Fitting a nanobody to the conjugal transfer protein TrbA

A protein surface that mixes oily side chains with charged and polar ones poses an awkward problem. Covering the hydrocarbon releases water and favors binding, but any polar group buried along with it needs a new partner. The site considered here, a helix and neighboring loops on the conjugal transfer protein TrbA from Pasteurellaceae, was such a mixture.

The target sequence was: MPYQELIACNVYAIMQSKNISQNALASKMGVSKSTLSLFMNCKTSPRLEFLSKLAFALDTPLSNLFLPQNLDKQAKYYYINLLANKDTTPETNKTTVIIDLTPEQIRKLQTII

The starting binder was a 120-residue nanobody: QVQLQESGGGLVQAGGSLRLSCAASGSTLTPILMDWDRQAPGKQRELVATILRGGIAFYADSVKGRFTISRDNAKNTVYLQMNSLKPEDTAVYYCNAVYLDRRRTPEEYWGQGTQVTVSS

Structure prediction before any mutation:
């Protein structure tokens, strides 16, 4: 379940309905513009404290960030673009392997690089 | 090619109910969202309800509490249950589905529409 994308979409919808810019929101939250931008693009894993500051700055209950808001076409396409641009690096497919290699095996690996 | 087929429209008295269906065919992929839009004569098309792949639903203020969007993934079908219908709900209702292809490019598909007419 892409909860972070849903939260970002809800935040976007609330900002549009209240005519609040990202710059104004970041200033009111006391965070940098880049910090808010990373959250809005789902590049961070926000803590509950960050979400509480966000809801307070938007003058909305914290629960509204998690529940479906009125979705207009702008918010719909914002959500679509978040999913289209999501990092697809398969972190859950990574496996850490610890192996001992001979010098010959190391040389073979270096030819691939 | 994805094709969307709406059904379930018709004439109903105010206070009545209808259930719209939209069957998707032509792809083995699951759409990232499906929605219902409507367009009344002389008005712009408006978003009525959206359901995300995970089952979370969104509604326009004008239909909250009266309309319910749902999906049946086994049948690749989305539904719109419309209760307590009002004359202002009269419109052509369009099904929409958005897919991500293998390159994660969004592709949007529309049905032909189904007429809903609510008499007073």
């Amino acid at each position: 379940m892409p909860y972070q994308e849903l939260i970002a979409c809800n935040v976007y919808a609330i900002m549009q309905s209240k005519n609040i810019s990202q710059n104004a929101l970041a200033s009111k939250m006391g965070v940098s513009k880049s910090t808010l931008s990373l959250f809005m693009n789902c590049k961070t894993s926000p803590r509950l404290e960050f979400l509480s500051k966000l809801a307070f700055a938007l003058d909305t209950p914290l629960s509204n960030l998690f529940l479906p808001q009125n979705l207009d076409k702008q918010a719909k396409y914002y959500y679509i673009n978040l999913l289209a641009n999501k990092d697809t690096t398969p972190e859950t497919n990574k496996t850490t392997v610890i192996i001992d290699l001979t010098p010959e095996q190391i040389r073979k690996l270096q030819t691939i690089i | 090619q994805v094709q969307l087929q709406e059904s379930g429209g018709g004439l109903v008295q105010a206070g009545g109910s209808l259930r719209l269906s939209c069957a998707a065919s032509g792809s083995t992929l699951t759409p990232i969202l499906m929605d219902w839009d409507r367009q009344a004569p002389g008005k712009q098309r408006e978003l009525v309800a959206t359901i995300l792949r995970g089952g979370i639903a969104f509604y326009a203020d004008s239909v909250k509490g009266r309309f319910t969007i749902s999906r049946d993934n086994a049948k690749n079908t989305v539904y719109l249950q419309m209760n307590s219908l009002k004359p202002e709900d009269t419109a052509v209702y369009y099904c929409n589905a958005v897919y991500l292809d293998r390159r994660r490019t969004p592709e949007e598909y529309w049905g032909q529409g189904t007429q809903v007419t609510v008499s007073s």

Numbering runs sequentially along each chain and follows no antibody scheme. All structures and outcomes described here were computed, and none was measured at the bench. Each mutant was made from the working design, the best so far, and compared with it.

The first mutant was L33F, in the binder's CDR1. The starting nanobody had no reliable pose, so L33 had no contacts to assign. With this substitution, the target was predicted to be held more weakly. The pose remained uncertain, leaving no structural explanation, and the starting sequence stayed as the working design.

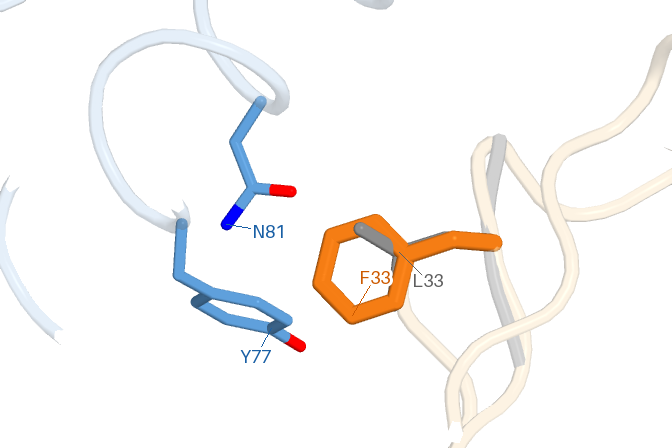
L33F near target Y77 and N81, with the old binder laid onto the new pose, the old side chain in gray, the new one in orange and target residues in blue. Throughout, dashed lines are the polar contacts of just the one model drawn; some don't hold up in repeat predictions, and the text doesn't count them.

L33F+T50Y paired the same substitution with one in CDR2, where T50 likewise had no defined partners. The pair was a probable improvement and became the working design. A pose emerged in which F33 lay against target L71, K76, Y79 and I80, while Y50 met P68 and L71 and hydrogen-bonded to the backbone of Q69. Since L33F alone had lost ground, the tyrosine evidently made the difference, perhaps by supplying both a broad ring and a directional bond. It may still have needed F33 beside it.

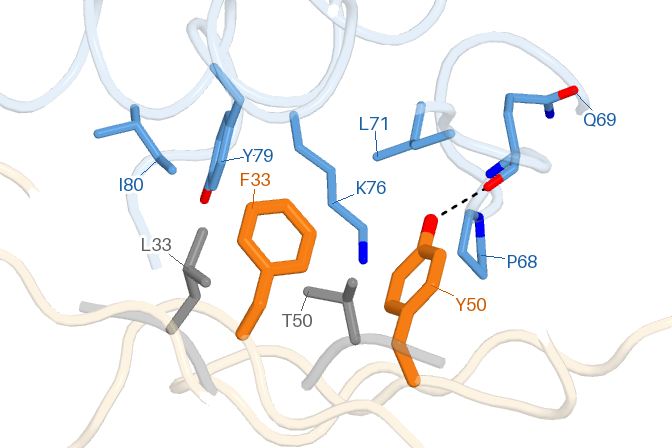
L33F+T50Y with target P68, Q69, L71, K76, Y79 and I80.

L52I altered a CDR2 leucine that rested on target L6. Predicted affinity was essentially unchanged, and the leucine was retained. The isoleucine touched Y79 instead, so moving the branch point seemed merely to trade one hydrophobic contact for another.

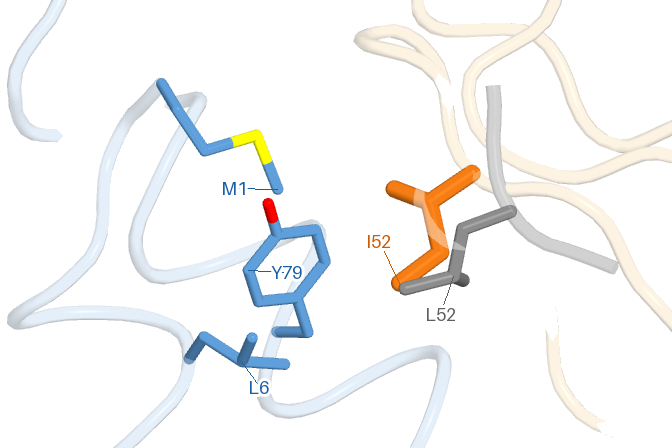
L52I with target M1, L6 and Y79.

I56Y+P106L changed two loops. Binder I56 had contacted target M1 and P68, and P106, in CDR3, had sat against Y77 and I80. The model predicted a weaker hold, and the pair was dropped. No dependable pose remained. Tyrosine may have been too bulky, or the loop may have missed the rigidity of proline, but the two effects could not be separated.

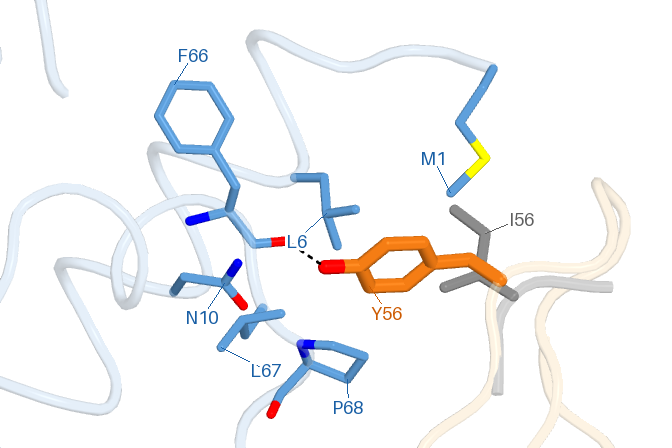
I56Y with target M1, L6, N10, F66, L67 and P68.

F33L+F58M replaced the ring facing target L71, K76, Y79 and I80, along with a CDR2 ring lying across P68, Q69 and N70. This was a probable impairment and was not kept. The binder again lacked a settled position, plausibly because two flat packing surfaces had gone at once.

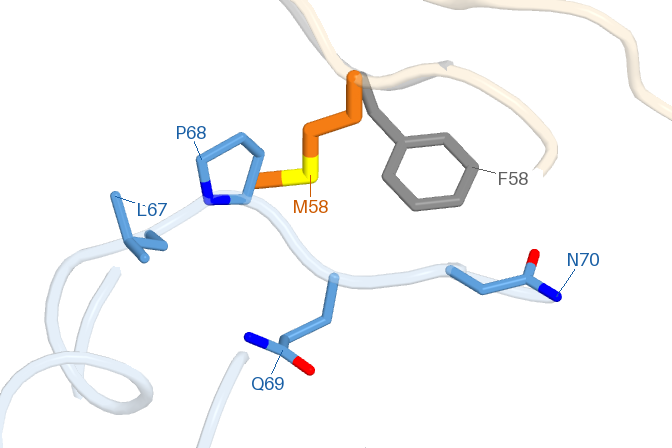
F58M, with the variant laid onto the earlier design's pose, beside target L67, P68, Q69 and N70.

L52M returned to the leucine on target L6. Computed affinity improved, and the methionine entered the working design. It reached both L6 and Y79, while binder Y50 gained a contact with K76. A longer, unbranched side chain could apparently span two partners that leucine and isoleucine had reached only singly.

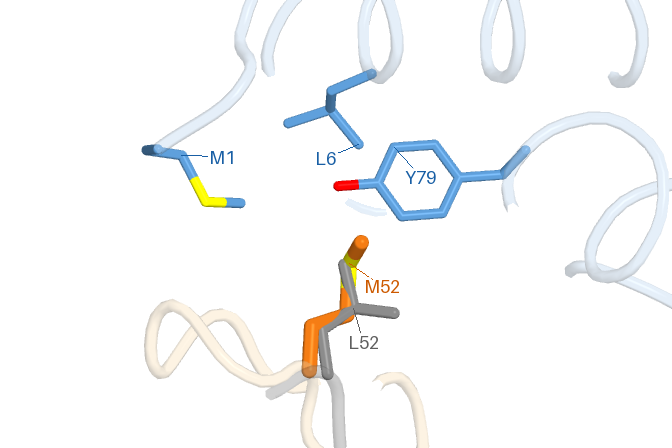
L52M with target M1, L6 and Y79.

M52L+F58M changed the methionine between target L6 and Y79 and the phenylalanine on P68, Q69 and N70. The target was predicted to be held far more weakly, and the mutant was discarded. Its pose was unresolved. L52 had supported a pose while F58 was present, which suggested that losing the ring contributed on top of losing the methionine's reach.

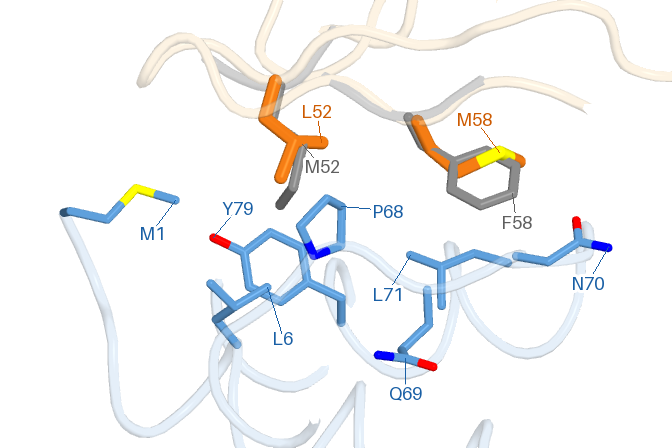
M52L+F58M, laid onto the earlier design's pose, with target M1, L6, P68, Q69, N70, L71 and Y79.

M52L+F58Q altered those same two sets of contacts, this time with a polar amide at position 58. It was a probable impairment, and a large one, so M52 and F58 stayed. No credible pose was found. In this background glutamine seemed no better than methionine at standing in for the ring.

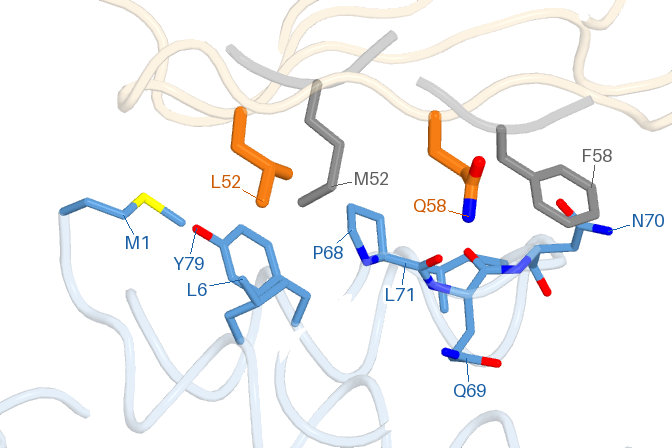
M52L+F58Q with target M1, L6, P68, Q69, N70, L71 and Y79.

Y50D+G54M replaced the tyrosine that bonded to the target's Q69 backbone and touched L71 and K76, together with a CDR2 glycine that only grazed M1. Predicted affinity fell sharply, and neither substitution was kept. The pose dissolved. Aspartate was probably too short and too charged to do the tyrosine's job, even near a lysine, although replacing glycine could also have strained the loop.

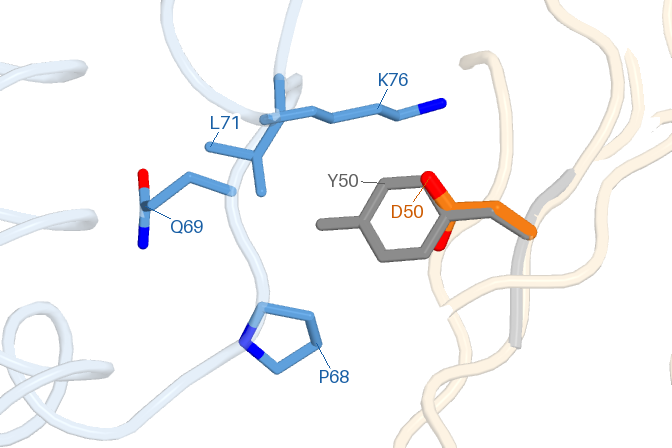
Y50D, with the variant laid onto the earlier design's pose, beside target P68, Q69, L71 and K76.

V98Y+E108F acted on CDR3, where V98 touched only target I80 and E108 formed a salt bridge with K73. The model predicted a far tighter hold, and both substitutions joined the working design. Y98 spread over K73, K76, Y77 and I80, and F108 lay against K73 and Y77. Lysine carries a long hydrocarbon stem beneath its charge, and covering such stems and the neighboring tyrosine with rings may have been worth more than an exposed ion pair. Neither substitution was tested alone, so the credit belonged to the pair.

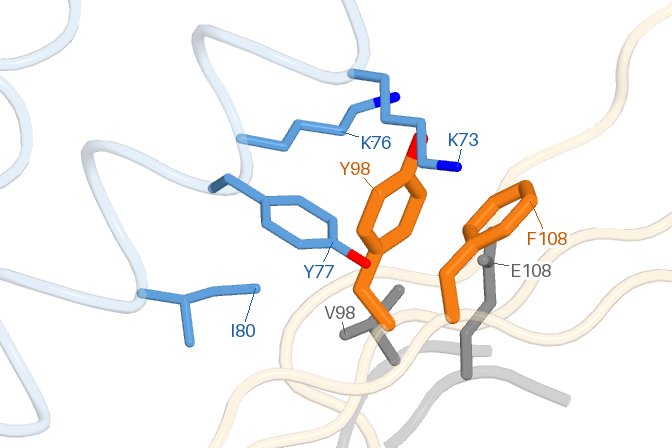
V98Y+E108F with target K73, K76, Y77 and I80.

F58W enlarged the ring over target P68, Q69 and N70. It was probably a wash, and phenylalanine stayed. Tryptophan met the same three residues, so its extra area apparently found little more to cover.

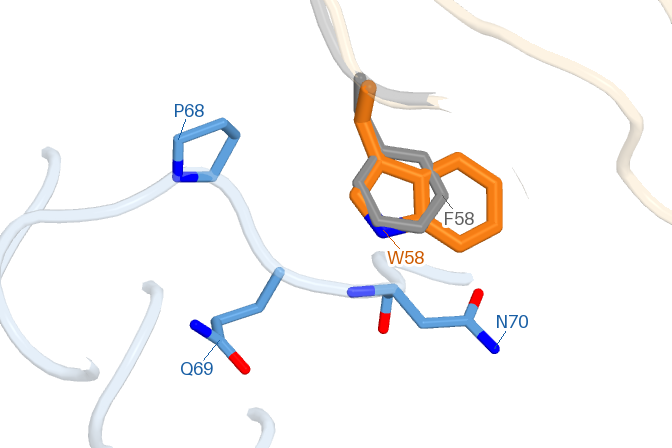
F58W with target P68, Q69 and N70.

F58Q changed that same phenylalanine on the target's P68 to N70 loop, now as a single substitution. Modelled affinity was reduced, and it was set aside. The pose survived this time, perhaps steadied by M52 and the new CDR3 rings. Q58 hydrogen-bonded to the backbone of P68, but that one bond seemed a poor exchange for packing along three residues.

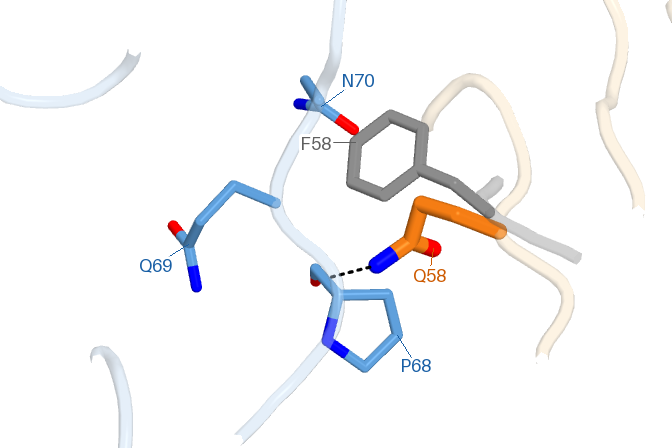
F58Q with target P68, Q69 and N70.

A57P+F58W+L100M+T105I combined substitutions in CDR2 and CDR3. Binder A57 had brushed target P68, F58 had covered P68 to N70, L100 had contacted I80, L83 and A84, and T105 had no consistent partner. The target was predicted to be held more tightly, and all four were carried forward. Each new residue had the same partners as its predecessor, with I105 still lacking any, while M52 picked up P68. These contacts did little to explain the gain. F58W alone had been neutral, and proline might have stiffened CDR2, but no single substitution could be credited.

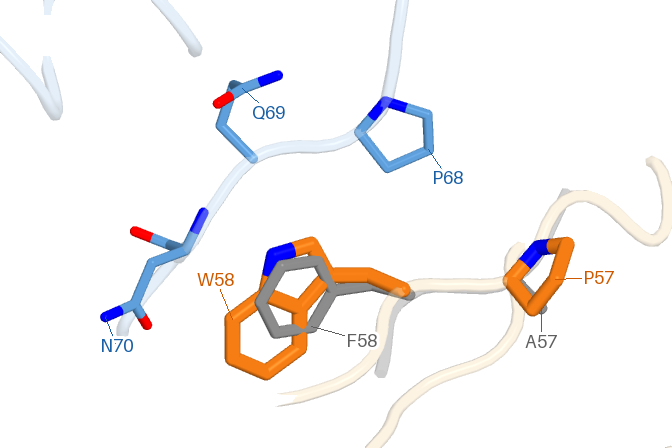
A57P+F58W with target P68, Q69 and N70.

F33L+Y98L substituted the ring on target L71, K76, Y79 and I80 and the ring on K73, K76, Y77 and I80. A severe impairment was predicted, and the working design stood. The complex no longer had a clear pose. Leucine preserved the hydrophobic character, so size and flat shape were probably what mattered around K76 and I80, at one or both positions.

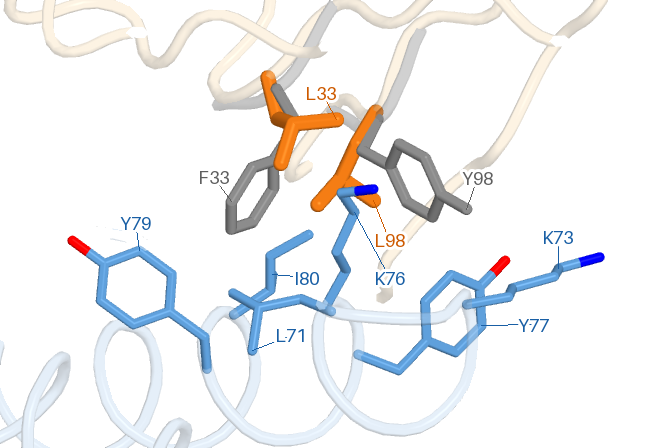
F33L+Y98L, laid onto the earlier design's pose, with target L71, K73, K76, Y77, Y79 and I80.

Y98H+F108Y varied the two CDR3 rings, which shared target K73 and Y77, with Y98 also reaching K76 and I80. Computed affinity was reduced, and the pair was not adopted. H98 kept K73, K76 and I80, and Y108 kept K73, but both lost Y77. Aromatic character alone seemed insufficient, as the smaller histidine, the added hydroxyl or both left that target tyrosine less well covered.

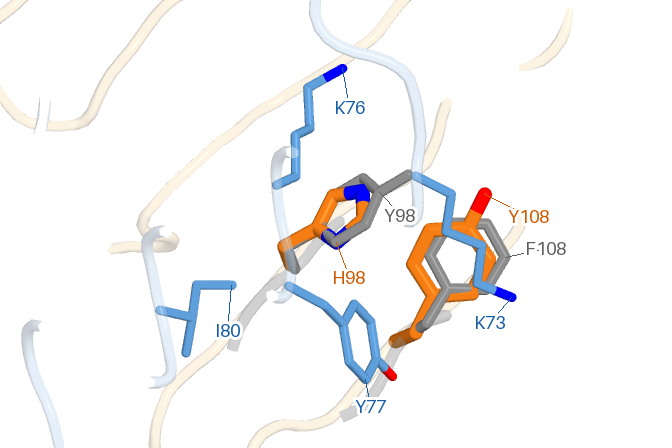
Y98H+F108Y with target K73, K76, Y77 and I80.

W58L+Y98V exchanged the tryptophan on target P68 to N70 and the tyrosine on K73, K76, Y77 and I80 for aliphatic residues. The predicted hold was far weaker, and the mutant was dropped. No trustworthy pose remained. V98 had been compatible with a pose earlier, alongside F58, so shrinking both contact patches together was the likely cause.

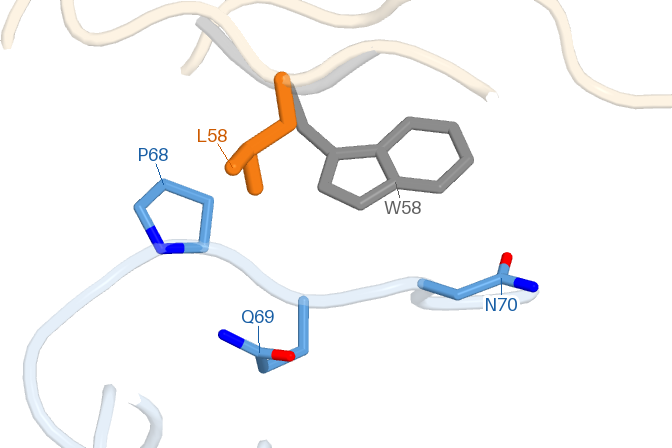
W58L, with the variant laid onto the earlier design's pose, beside target P68, Q69 and N70.

The best design overall therefore carried L33F+T50Y+L52M+A57P+F58W+V98Y+L100M+T105I+E108F. It was predicted to bind far better than the start, with a confidently modelled interface.

Its sequence was: QVQLQESGGGLVQAGGSLRLSCAASGSTLTPIFMDWDRQAPGKQRELVAYIMRGGIPWYADSVKGRFTISRDNAKNTVYLQMNSLKPEDTAVYYCNAYYMDRRRIPEFYWGQGTQVTVSS

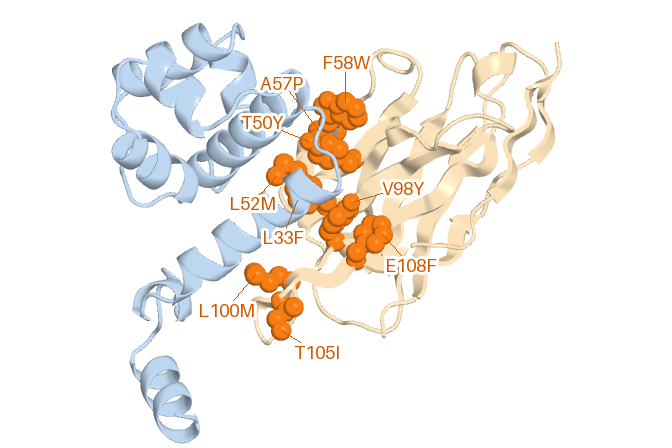
The whole final complex, with the target in pale blue, the binder in pale orange and the side chains that differ from the start as orange spheres.

Taken together, the predictions favored broad rings along the target's K73 to I80 helical face, supplied by binder F33, Y98 and F108. On the adjoining P68 to L71 loop they favored tyrosine at binder position 50, with its backbone hydrogen bond, and phenylalanine or tryptophan at 58. Methionine suited position 52, where it bridged target L6 and Y79. Binder I32, I56, M100 and P106 provided further hydrophobic packing, while D35 and R104 paired with target K76 and D87, though none of these was varied on its own. The predictions disfavored replacing the interface rings with smaller aliphatic or polar side chains, especially more than one at a time, and gave no support to trading broad packing for a lone hydrogen bond or salt bridge.